# Fitting a minibinder to the helices of HlpB

A tyrosine stands out at one end of a helical surface on HlpB, a lipoprotein from the Pasteurellaceae. It hydrogen bonds to the backbone near the tail of our 63-residue starting binder, and beyond it the target presents a mix of hydrophobic side chains and glutamines. All structures and binding effects here are computed, not measured, so they may be mistaken.

Target sequence: MKKLATIGAVALLAFSVTACNKADPAADYKKFQEWYQVQEQTQATAQAEFQKQLAEVMGQKEKDPKALEAVLNNFAGKVQETLKSLDAVDVKSEEIKALKDKTKAVLGLSSEVLSEQVKVMAAPTAEAQQAIQAKAVQLNQAAQELQKLQADLKAKFAK

Starting binder: MKSPIELSYEAYLEMQRRFRELRREGYTAAEAYNIVEEEYRRRNGGQHNVFFQPPEPHYLFER

In silico complex, binder last:
Amino acid sequence: MKKLATIGAVALLAFSVTACNKADPAADYKKFQEWYQVQEQTQATAQAEFQKQLAEVMGQKEKDPKALEAVLNNFAGKVQETLKSLDAVDVKSEEIKALKDKTKAVLGLSSEVLSEQVKVMAAPTAEAQQAIQAKAVQLNQAAQELQKLQADLKAKFAK
Amino acid sequence: MKSPIELSYEAYLEMQRRFRELRREGYTAAEAYNIVEEEYRRRNGGQHNVFFQPPEPHYLFER
Repeated sequence: MKKLATIGAVALLAFSVTACNKADPAADYKKFQEWYQVQEQTQATAQAEFQKQLAEVMGQKEKDPKALEAVLNNFAGKVQETLKSLDAVDVKSEEIKALKDKTKAVLGLSSEVLSEQVKVMAAPTAEAQQAIQAKAVQLNQAAQELQKLQADLKAKFAK
Repeated sequence: MKSPIELSYEAYLEMQRRFRELRREGYTAAEAYNIVEEEYRRRNGGQHNVFFQPPEPHYLFER
């Protein structure tokens, strides 16, 4: 905590929010967590809208496949927006770059799973369903690795 | 008689209820997602629920 409490001393290194700053893992972790906090409300809203839109489609007597595809595609678009916003988080330390890179991988895999589900709904085959399940396994493994990395870095840099 | 898509949606609603329970018990969004997803896959031959999308927003952005 003392190292994080001296962020004021590191403030001289952060005069420019640019890639020119010398690597500082605690400052980079703070930048990443600030991005994370900004996304929290946006993503809660996106998830609530997904649930609402899905309930509207599934409450109809005849389930419209195109409406269901639109709901899934809309949510995939929200994941892509988050992915793009992460690209703007400029971190230099290797530990926080690894956190950023694993976060990007998880978001990318999530977007791919959503897109493949839309395709399988339009043209279901056993091969396509097996491909989605394989990618979902990759996503779950990446998410578990990310969760462990987040826990390790939280223990190192936060309270 | 319910269709496979309707059965998947009903399972998804239960998964969401389970997710919210875990969140109230203090699990992070990431932990709750992993628990619910693994529970479903374990009971369903490794299959992913078509509606229980990886809630990367929930997964990544909640303490």

The binder's third helix supplies most of the interface. Each mutant is made from the best design so far and compared with it.

## The first helix and the tail

Q: What does E6->Q do in the binder's first helix?

A: Predicted binding stays about the same. The salt bridge from E6 to target K63 becomes a hydrogen bond, and Q6 also rests against target M58. The charge pair appears dispensable.

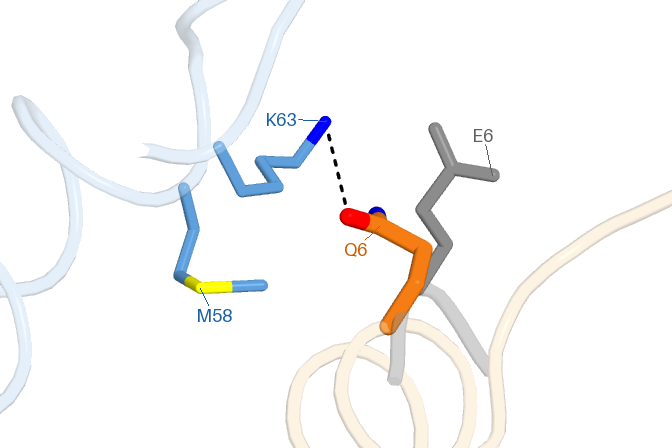
E6->Q beside target M58 and K63, with the old side chain in gray, the new one in orange and target residues in blue. In every panel, a dashed line is a polar contact in that particular model; only those that persist from model to model count as bonds in the text.

Q: What about V50->H/L60->H, both in the third helix?

A: Affinity is expected to hold steady. V50 only grazes target Q117, while H50 reaches target M121. L60 lies against target L107 and L146 and bonds through its backbone to target Y36, whereas H60 has no lasting contact. The binder shifts and its H58 backbone bonds to Y36, which may offset the loss.

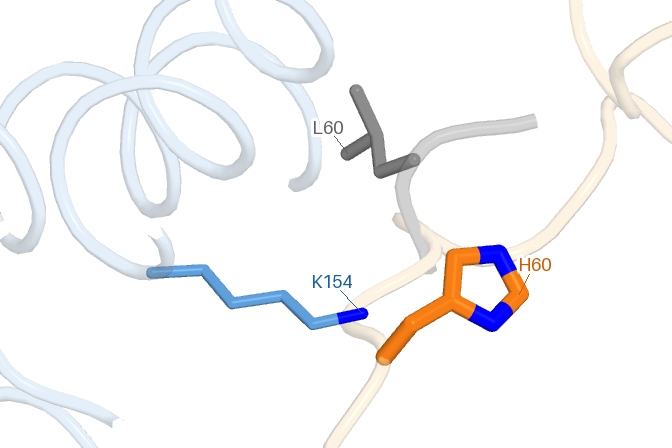
L60->H near target K154, with the old binder laid onto the new pose.

Q: How do the larger rings of E6->Y/A30->H/L60->Y fare?

A: This is a comparable predicted binder. Y6 lies against target M58 and K63 without a salt bridge, and H30 touches target Q147 as alanine does. Y60 keeps target L146, leaves L107 and moves its backbone bond from Y36 to Q150. The added bulk seems mostly to rearrange contacts.

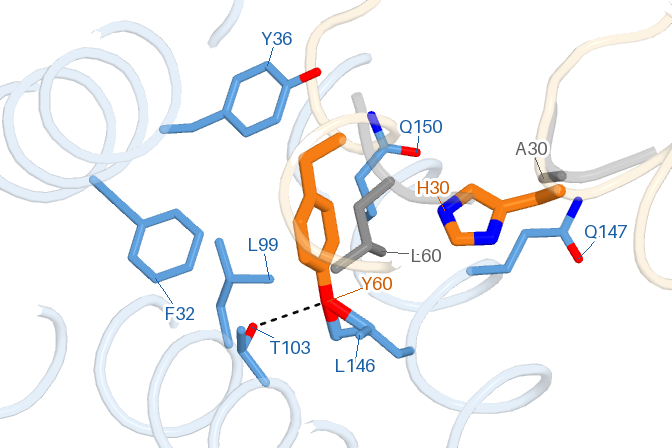
L60->Y and A30->H near target Y36, L146, Q147 and Q150, with the old binder laid onto the new pose.

Q: And the smaller side chains of L60->A/E62->V?

A: Little change in binding is predicted. Both positions give up their backbone bonds to target Y36, and alanine lacks leucine's contacts with target L107 and L146. The contacts do not explain why this costs so little.

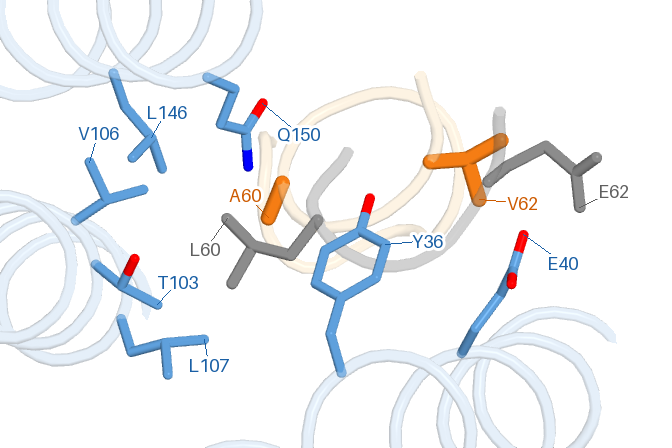
L60->A and E62->V near target Y36, E40, L107 and L146.

## The loop and the middle of the third helix

Q: What follows from Y12->F/H48->N?

A: Predicted affinity is similar, so the starting design remains the best so far. F12 meets target L54 without needing tyrosine's hydroxyl. In the loop before the third helix, N48 loses histidine's hydrogen bonds to target Q117 and Q133 and its contact with A136. New contacts at binder A30 and V50 may compensate.

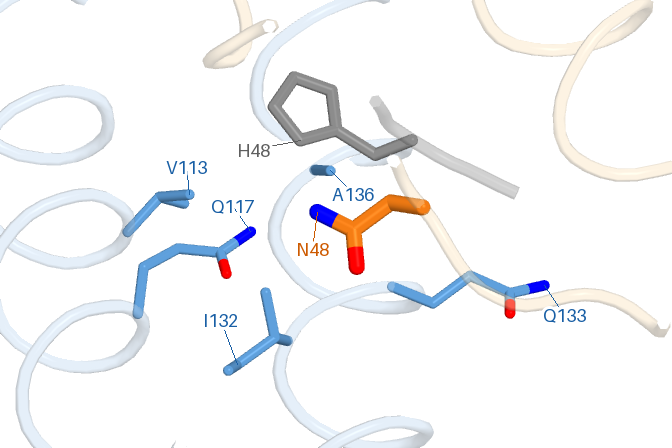
H48->N beside target Q117, I132, Q133 and A136.

Q: What does P54->I do on its own?

A: It is predicted to boost binding greatly. Proline touches target L139, but with isoleucine the binder shifts, setting the new side chain against target F50, F75 and L114. Its branched hydrocarbon probably suits this greasy cluster. The I54 backbone also bonds to target S110, possibly helped by the amide hydrogen that proline lacks. The edit is carried forward.

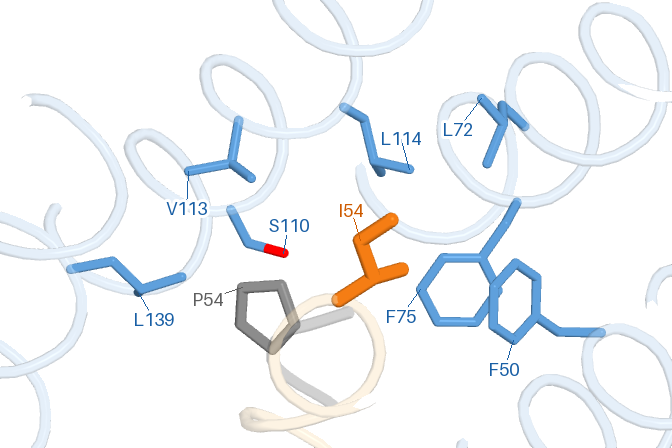
P54->I among target F50, F75, S110, L114 and L139.

Q: With I54 in place, how does E37->R/H58->F/E62->Q compare?

A: It is predicted to bind about as tightly. R37 hydrogen bonds to target N140, which glutamate only brushes. F58 exchanges histidine's bond to the backbone of target Q43 for contacts with target F50, Q51 and F75, while position 62 stays loosely engaged. Binder Y59 loses its bond to target Q47, so gains and losses may cancel.

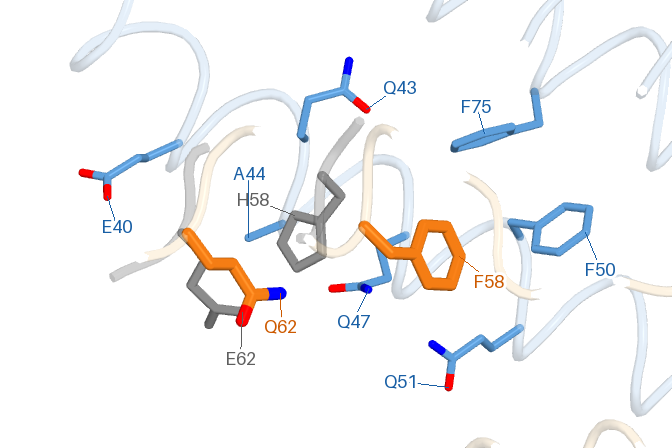
H58->F and E62->Q near target E40, Q43, Q47, F50 and F75.

Q: What happens with R41->E/H48->A/H58->F?

A: This mutant is a poorer predicted binder. A48 keeps the backbone bond to target Q133 but loses histidine's contacts with target A136, V137 and N140. F58 reaches target F75, K78 and V79, and position 41 hardly meets the target in either form. Trimming the loop side chain is a plausible cause, though no edit is isolated.

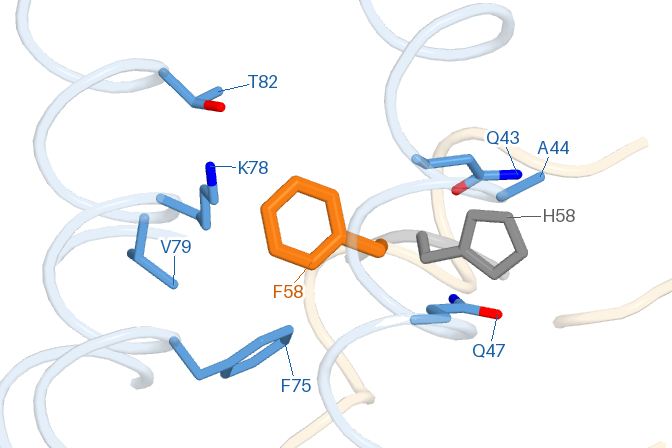
H58->F beside target Q43, Q47, F75, K78 and V79.

Q: And with Q53->M/E56->R/H58->F?

A: The combination is expected to enhance affinity. M53 gives up glutamine's bond to the backbone of target A136 but lies along A136, L139 and N140. The longer R56 keeps target A143, adds L139 and hydrogen bonds to Q147. F58 trades its predecessor's hydrogen bond for the nonpolar surface of target A46, F75 and V79. Broader packing may explain the gain, but the credit belongs to the set, and all three edits are kept.

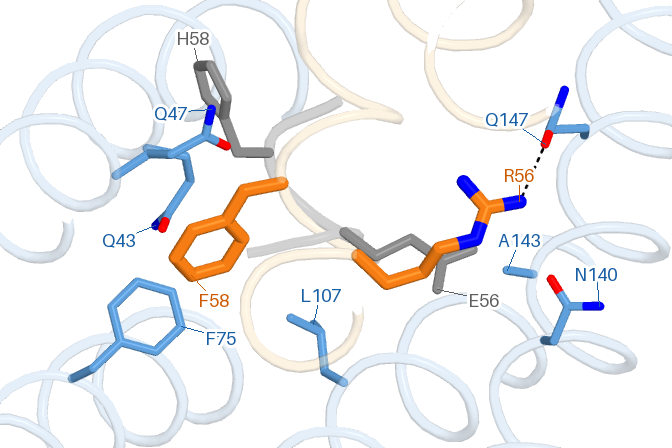
H58->F and E56->R near target Q43, F75, A143 and Q147.

Q: Does the extra carbon of V50->I matter?

A: Predicted binding is essentially unchanged. Isoleucine sits against target Q117 and I132 just as valine does, finding no new partner. Valine stays.

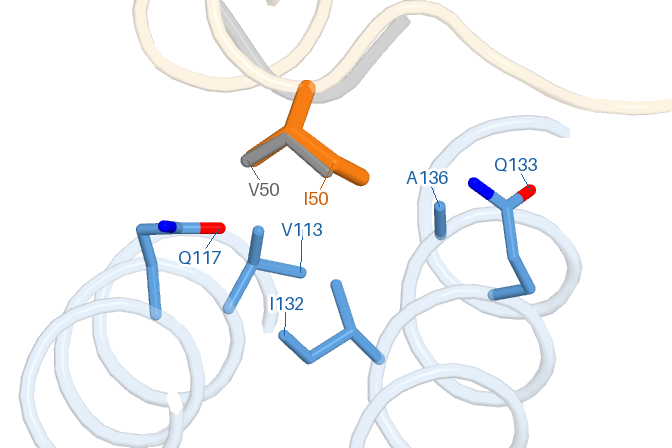
V50->I beside target Q117 and I132.

Q: What comes of P55->Q/E62->Q?

A: The mutant is predicted to bind more tightly. Proline only rests on target Q47 and F75, whereas Q55 hydrogen bonds to target Q47 and Q51 while lying against F50 and F75. Q62 also bonds to target Q47, which glutamate merely skims, and binder Q16 gains a bond to target Q51.

Glutamine can both donate and accept hydrogen bonds, which probably suits this amide-rich patch. E62->Q appeared earlier in a mutant with no gain, hinting that Q55 matters, but neither edit is tested alone. Both join the best design so far.

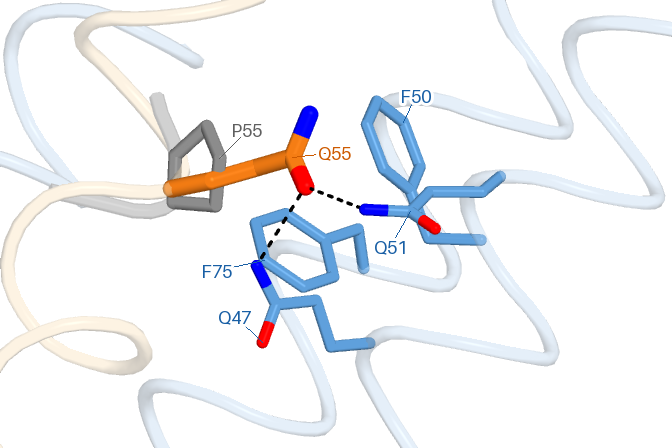
P55->Q among target Q47, F50, Q51 and F75.

## The flanking helices and the start of the third

Q: How does R43->E/V50->I, with its charge reversal, turn out?

A: No real change in affinity is expected. Binder position 43, in the second helix, makes no persistent target contact with either charge. In this design V50 touches only target Q117, and I50 adds V113 and I132 without evident benefit.

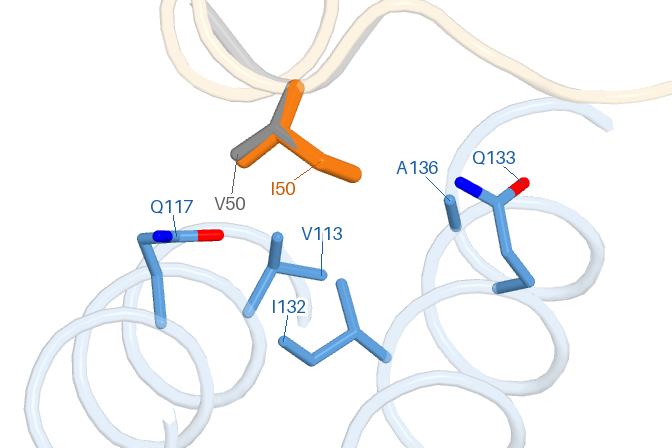
V50->I near target V113, Q117 and I132.

Q: What if the pairing is Q16->L/V50->I?

A: Predicted binding again stays level. Leucine cannot keep the hydrogen bond from Q16 to target Q51, and I50 once more adds target V113 and I132. Since V50->I makes little difference elsewhere, the Q16 bond probably contributes little.

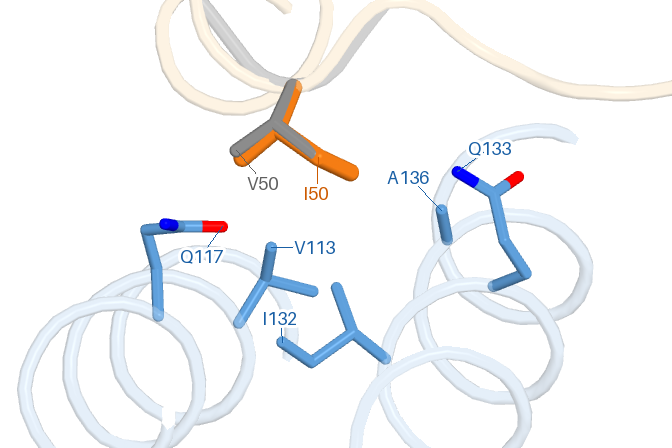
V50->I with target V113, Q117, I132 and A136.

## Along the face of the third helix

Q: What is the effect of Y9->M/E37->H/I54->W?

A: These edits are expected to reduce affinity. M9 adds target L68 and L72 to tyrosine's contacts, and position 37 remains marginal. W54 keeps target F75 and L114 and reaches Q43, Q47 and V79, but loses F50, V113 and the backbone bond to S110 as the binder moves. Tryptophan may be too bulky for the space isoleucine occupies, though the other edits could share the blame.

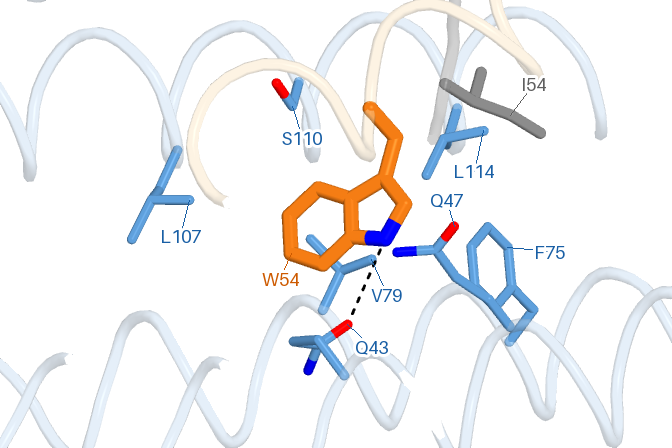
I54->W among target Q43, Q47, F75, V79, S110 and L114.

Q: What about replacing another proline, with P57->V?

A: It is predicted to diminish binding. P57 nestles against target V106, L107 and S110, while valine meets target F75 instead. Binder I54 also loses its backbone bond to target S110. The proline ring probably both fits this spot and holds the nearby backbone in a useful shape, and it is retained.

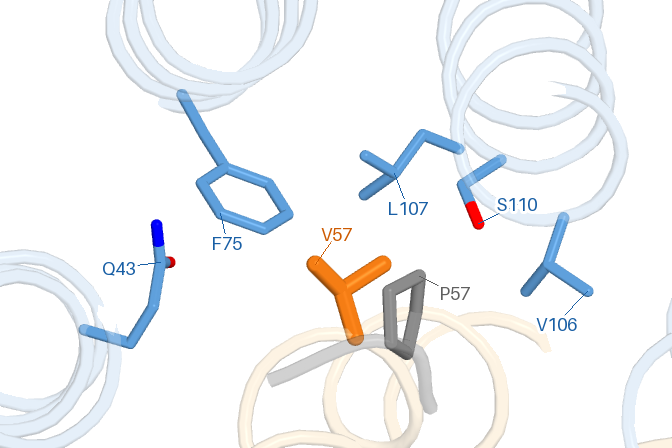
P57->V near target F75, V106, L107 and S110.

Q: How does the design respond to M53->S?

A: It is an equivalent predicted binder. Serine swaps methionine's packing along target A136, L139 and N140 for a hydrogen bond to N140. A long hydrophobic side chain seems optional here, though M53 stays.

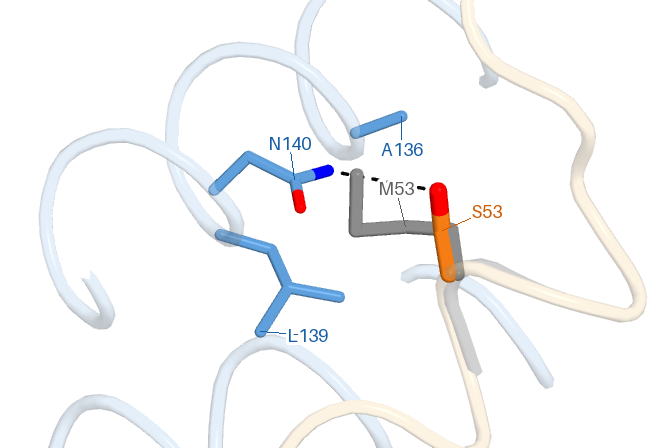
M53->S beside target A136, L139 and N140.

## Back at the loop

Q: What does E25->Q/Q47->E/H48->F change?

A: Expected affinity is much the same. Binder position 25 has no stable target contact, and binder E47 touches target Q133 as glutamine does. F48 reproduces histidine's backbone bond to target Q133 and its contacts with A136, V137 and N140, suggesting that either ring serves. These edits are not kept.

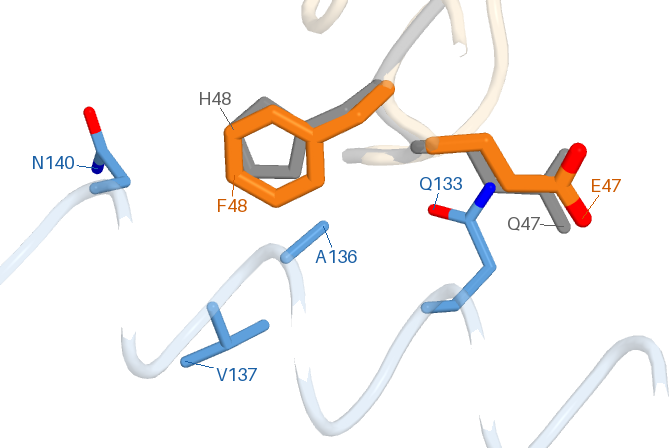
H48->F and Q47->E near target Q133, A136, V137 and N140.

## The whole interface

The best design overall carries Q53->M/P54->I/P55->Q/E56->R/H58->F/E62->Q. It is predicted to bind far more tightly than the starting design, and its interface is modelled with confidence.

Final binder: MKSPIELSYEAYLEMQRRFRELRREGYTAAEAYNIVEEEYRRRNGGQHNVFFMIQRPFYLFQR

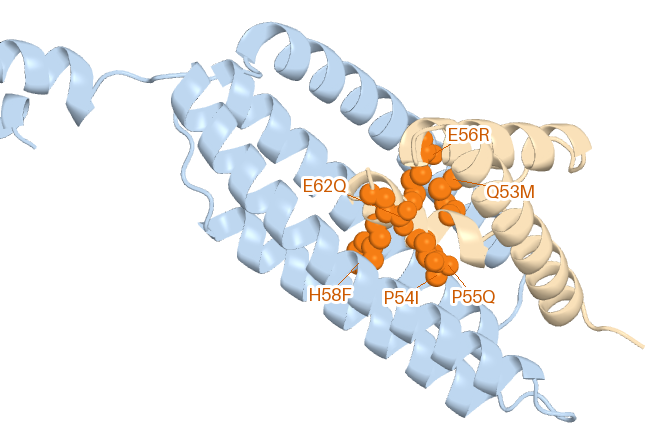
The final complex, with the target in pale blue, the binder in pale orange and side chains that differ from the start as orange spheres.

The predictions favor a binder whose third helix covers the hydrophobic patch around target F50, F75 and L114 and hydrogen bonds to the surrounding amides. The clearest preferences are isoleucine at binder position 54, which fills that patch, and proline at 57, against target V106, L107 and S110.

Support for the other positions comes from grouped edits. These favor glutamines at binder positions 55 and 62 facing target Q47, arginine at 56 reaching target N140 and Q147, and phenylalanine at 58 against target F75 and V79. In the binder's loop, either histidine or phenylalanine at 48 covers target A136, V137 and N140.

Binder positions 6, 50, 53 and 60 tolerate varied side chains, although 6 and 60 are varied only before I54 shifts the pose. The predictions argue against valine at 57 and, less certainly, against tryptophan at 54 or alanine at 48. They favor judging each proline by its surroundings and matching each hydrophobic side chain to the space available.